Substitutions in a minibinder against acyl-homoserine-lactone synthase

The target was an acyl-homoserine-lactone synthase from Hyphomicrobiales.

Target sequence: MQILAVRATAFGEFADLIDSMHRLRARVFRDRLNWDVEVRNGLETDEYDQLDPTYILAVSSAGAVAGCARLLPAMGPTMLANTFPQLLSSRSLEVHACMVESSRFCVDTSLAQNHTGGFLHRTTLMMFAGIIDWSIASGFHEIVTATDLRFERILKRAGWPMQRLGVPCPIGNTIAVAGTLPANVKSFERLRPVGYRSAIGKRDDVAA

Starting binder: MLRIILENGEEVEFDLGGEPFQSRQTDNYLVFLRKDIEQDDDYIDIYIYIVIYKKINGKWEYDDLIEIHIRIKKN

Modelled complex:
């Protein structure tokens, strides 16, 4: 399993992976979580996918997307500010050039047959490390996100506790909260699983 | 059953064996419960989150969050 970062300029080159990611999002957010999302032909997308995001992808040895996250600079439009502003009602977010929003985080849990719902899935840890790795490499040091309280617990268990920006709010069928996460070397080394592999740091031949 | 006694004396009850996301409303409060269950070979962990909203000037305003964690050892 390897972590890739796919920027908008590379979507054409990685079209099969982008398709696989949108199918994963449909399986997780509509089929498993029953969120009110738009799915067409098995692909889940929204308006933020049109804002030239970077996708962080966990890709299996078989070439399928097993995990994804969407990253947008916080200085531009974000899902938190434009779709879920109620999550910020108790605090003002000071947006800056070194802040990035993470949204649409999901992993393929079809391999969770070991019955260890309390253990952190390796793909989840790979994804956390990949998001930090890319963020540091791209000049970001702070991540803002909206997530539910279950996932906030997972972040805390992983050693990446979220600093809340607002109060918990019911959204759809869950209770959500906004918060920030540090993207620095200390957090990366604490979270990085054994055998972490990525193309993010290998840039001796990359043009885009 | 989980019973919550609100600051003004109103009460709500949740069936902890019921759906993982539940809501209750009184004249002055709107209360949400989210239950998550995790388990491994040795333990069952039950996480319960209760978010309380109070009606102030006709609008629901955040009041409190109650977090409960119960760990049960398997035989």

Nothing was measured in a lab, so every structure and outcome here is a computer prediction.

We begin with D36->T, in the binder's fourth strand, which left computed binding about the same. Threonine rested against the target's R150 as aspartate had, while a salt bridge from binder E67 to target R164 disappeared. The starting design remained the current lead.

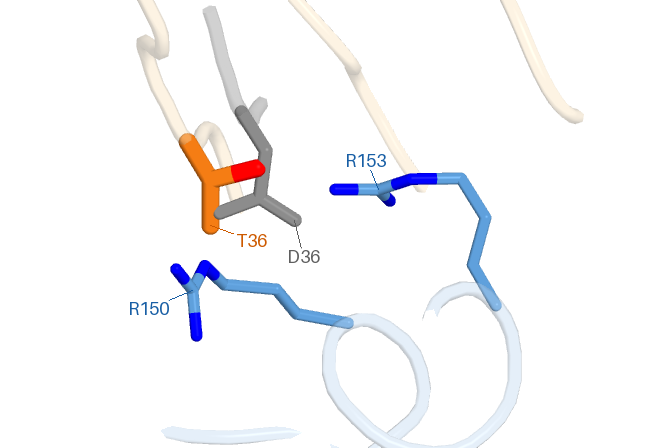
D36->T near target R150 and R153, with the old side chain in gray, the new one in orange and target residues in blue. Only one of the repeated predictions is pictured each time, with dashes for its possible hydrogen bonds; only those that persist from model to model count as bonds in the text.

With R34->K, on the same strand, computed binding went up. Lysine kept arginine's hydrogen bond to the backbone of target N173 and its contact with I175, and also reached T174. Its slimmer tip may have fitted this stretch better. Although the binder's E67 salt bridge was absent here too, this variant became the current lead.

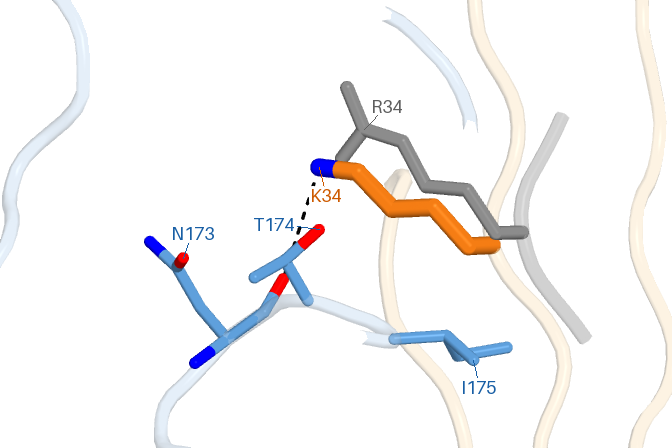
R34->K with target N173, T174 and I175.

K59->E, in the sixth strand, made no real difference to computed binding. Neither side chain had a lasting contact with the target, which probably explains why reversing the charge mattered so little.

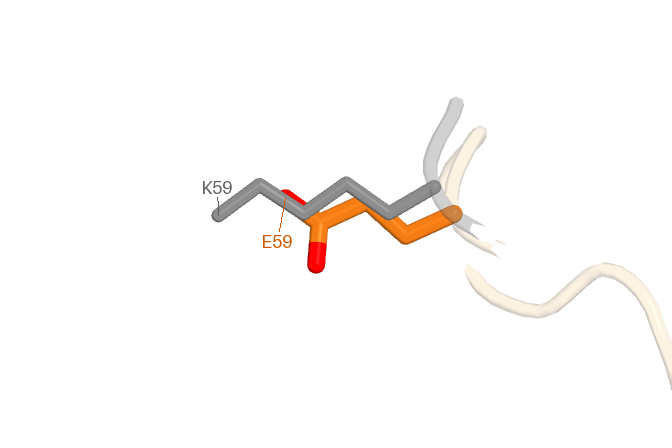
K59->E, with no target residue close enough to draw.

The next variant combined F32->R and Q39->G in the fourth strand, and computed binding went down sharply. Phenylalanine had lain against target P170, and glutamine had brushed the loop around H115, but neither replacement held a contact. The binder shifted, and its F21 left target N173 and T174. Losing an aromatic ring against proline was a plausible cause, though glycine could also have loosened the strand.

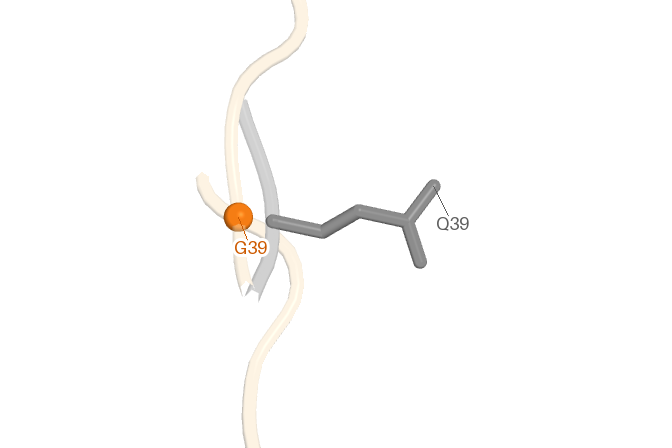
Q39->G, with the old binder laid onto the new pose and no target residue close enough to draw.

E7->D and L65->F together sent computed binding up. Position 7, in a loop, stayed clear of the target. In the sixth strand, phenylalanine kept leucine's contact with target L149 and added P168, although binder Y53 and Y62 lost their contacts with that proline and K34 lost its hydrogen bond. A larger ring covering this nonpolar patch was the likelier explanation, but neither substitution was tested alone. Both joined K34 in the current lead.

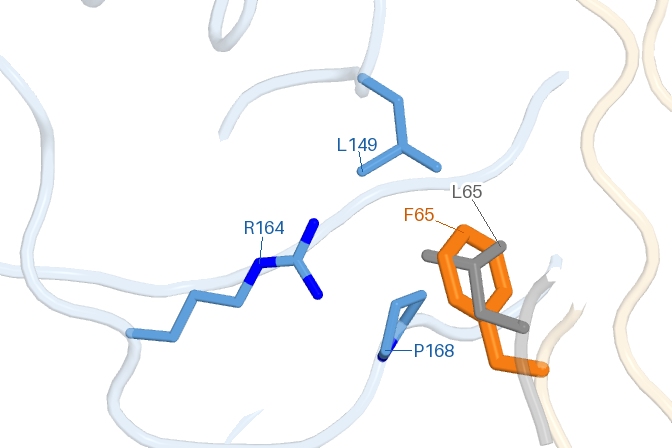
L65->F with target L149, R164 and P168.

Computed binding held steady with Q39->H. In the current lead, the glutamine's backbone made a hydrogen bond to target T116, and histidine preserved a backbone bond there. Such a bond presumably asked little of the side chain.

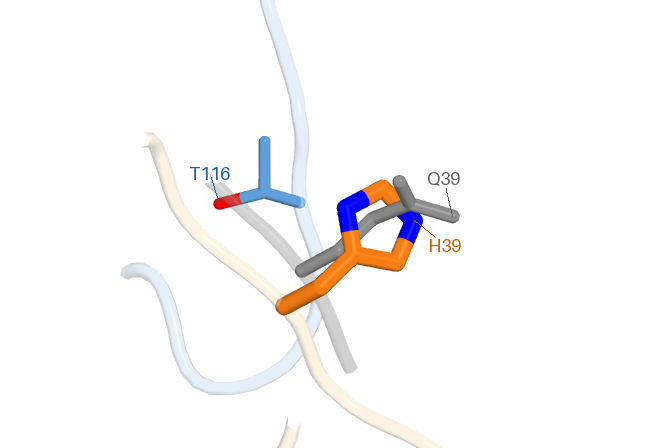
Q39->H with target T116.

D40->T, in the adjoining binder loop, also left computed binding essentially unchanged. Aspartate had leaned on target H115, whereas threonine leaned on G117, apparently an even trade.

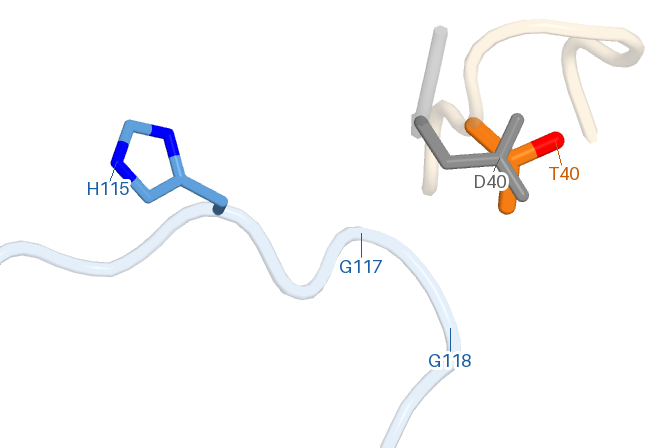
D40->T with target H115, G117 and G118.

When D36->L was paired with E38->D, computed binding went down a long way. Leucine still touched target R150 but could not keep the salt bridge that D36 made to R153 in the current lead. Binder E38 had bridged to target R153 and R157, touched G117 and hydrogen-bonded to the backbone of G118. Aspartate, one carbon shorter, paired with R150 and R153 instead. Both reach and negative charge may have mattered beside this arginine-rich helix, but their shares could not be separated.

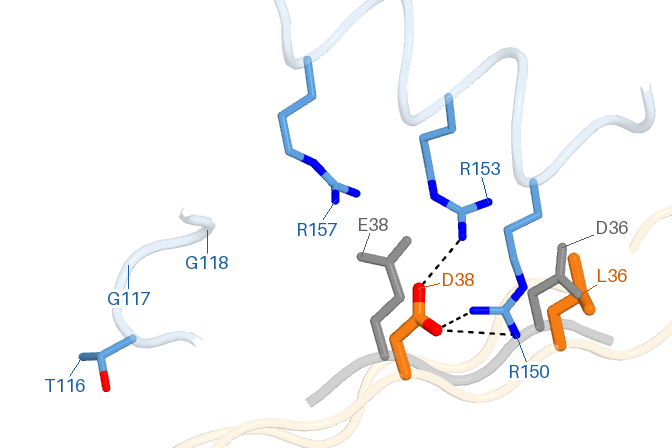
E38->D and D36->L with target T116, G117, G118, R150, R153 and R157.

For K34->N with E38->Y, computed binding went down. Asparagine stayed against target I175 and hydrogen-bonded to T174, but tyrosine held none of glutamate's contacts. A new hydrogen bond from binder Y47 to target R157 seemingly did not make up for the missing salt bridges.

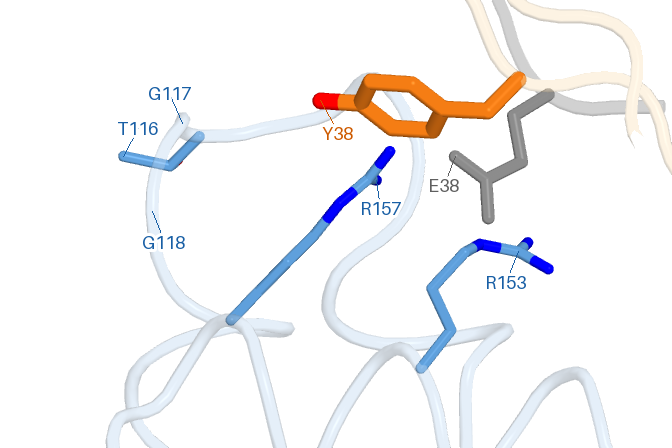
E38->Y with target T116, G117, G118, R153 and R157.

Y49->R, in the fifth strand, brought computed binding down. Tyrosine had suited a mixed surface, with its ring against target L149 and a hydrogen bond to R153. The variant adopted a different pose, in which arginine formed a salt bridge with target E189 and lay close to the like-charged R192. A positive charge was probably unwelcome beside R153 at the original site.

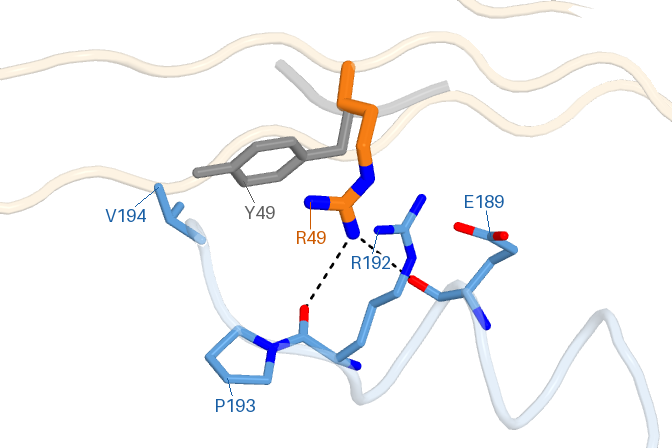
Y49->R, with the old binder laid onto the new pose, near target E189, R192, P193 and V194.

Computed binding went down with D40->E and Y62->L. Glutamate moved from target H115 to G117 and the backbone of G118, while leucine, in the sixth strand, kept tyrosine's contact with V167. Binder D36 also lost its hold on target R150. The smaller leucine may have covered less surface, but the contacts gave no clear explanation.

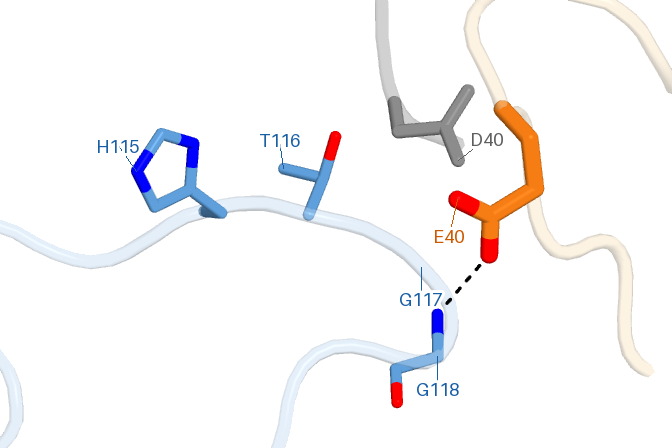
D40->E with target H115, T116, G117 and G118.

Y47->W, in the fifth strand, left computed binding about where it was. Both rings lay against target R153, so the extra bulk appeared to add nothing.

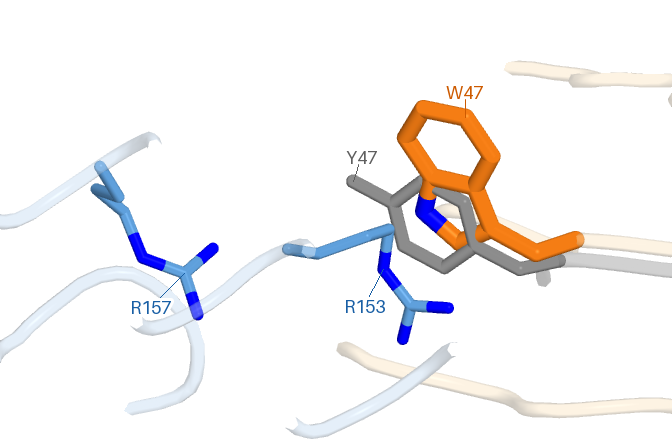
Y47->W with target R153 and R157.

Then came E38->Y alone, and computed binding went down. This time tyrosine lay against target R150 and R153 and hydrogen-bonded to the latter. However, glutamate's salt bridges and loop contacts were gone, as was the bridge from binder D36 to R153. This substitution could therefore have accounted for the earlier decline with K34->N. Together with the aspartate variant, it suggested that the position needed both charge and length.

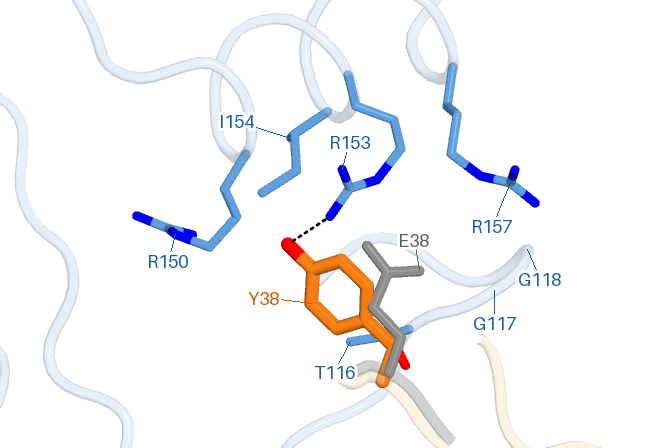
E38->Y with target T116, G117, G118, R150, R153, I154 and R157.

Combining D40->E with Y47->M had little effect on computed binding. Glutamate exchanged target H115 for a salt bridge with R157, and methionine took over tyrosine's place against R153. That arginine gained a salt bridge from binder D45 but lost its polar links to D36 and Y49, so gains and losses may have cancelled.

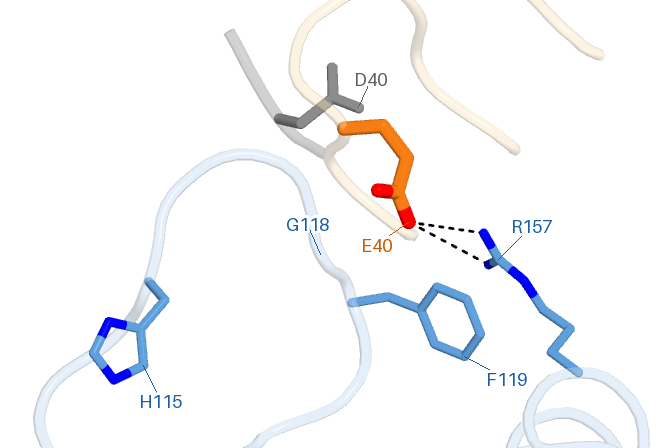
D40->E with target H115, G118, F119 and R157.

I37->W, in the fourth strand, produced no clear change in computed binding. Isoleucine had only grazed target T116, and tryptophan only grazed R150. Binder K34 regained its hydrogen bond to target N173 without evident benefit.

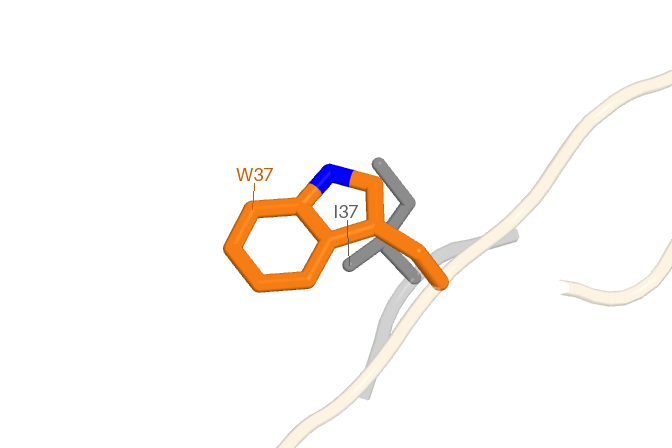
I37->W, with no target residue close enough to draw.

With F21->D and D41->R, computed binding went down. Phenylalanine, in the third strand, had covered target P170, N173 and T174, while the loop aspartate had hardly reached H115. Neither replacement kept a contact, and the binder shifted, drawing its F32 off target P170 and its K34 off T174 and I175. The lost ring was the likelier cause, though it was not tested separately.

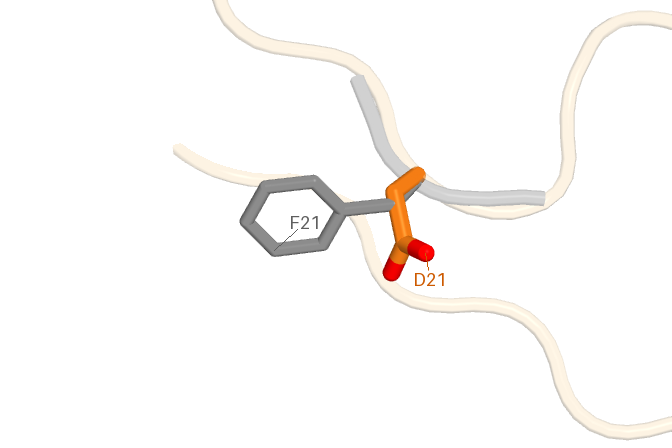
F21->D, with the old binder laid onto the new pose and no target residue close enough to draw.

D36->T together with D40->E took computed binding down. Threonine gave up aspartate's contact with target R150 and its salt bridge to R153, and glutamate left H115 to skim R157. Threonine had been tolerated in the starting design, where D36 lacked that bridge, so its cost may have depended on the surrounding interface or on the accompanying substitution.

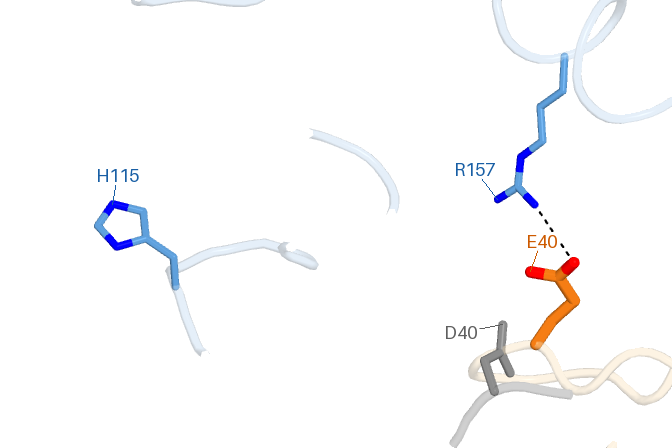
D40->E with target H115 and R157.

The best design overall thus carried E7->D, R34->K and L65->F. Its computed binding was far above that of the starting design, and its interface was predicted with confidence.

Final binder: MLRIILDNGEEVEFDLGGEPFQSRQTDNYLVFLKKDIEQDDDYIDIYIYIVIYKKINGKWEYDDFIEIHIRIKKN

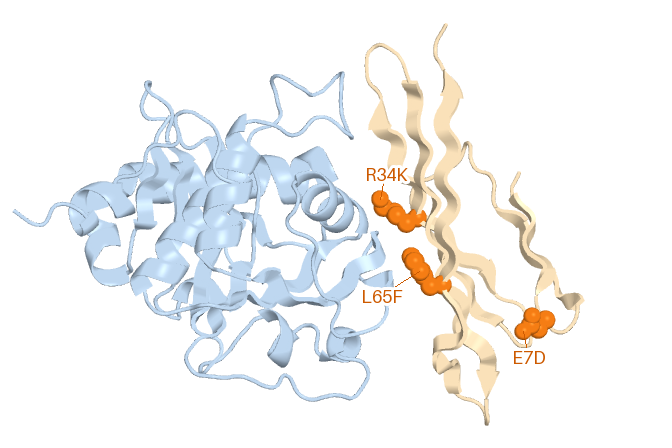
The final complex, with the target in pale blue, the binder in pale orange and the side chains that differ from the start as orange spheres.

For this target, the predictions favored acidic side chains facing the helix that bears R150, R153 and R157. That meant aspartate at binder position 36 and especially glutamate at 38, long enough to reach the target's G117 and G118 as well. They also favored broad, largely nonpolar cover over target L149 and the stretch from V167 to I175. In the best design this came from binder F21, F32, Y49, V51, Y53, Y62 and F65, with lysine preferred to arginine at 34.

Binder position 47 accepted other bulky, uncharged side chains against target R153, and positions 37, 39, 40 and 59 each tolerated a single substitution. The predictions argued against shortening or neutralizing binder E38, placing arginine at 49, and exchanging the rings at 21 and 32 for charged residues, although the evidence on those rings and on shortening E38 came only from paired substitutions.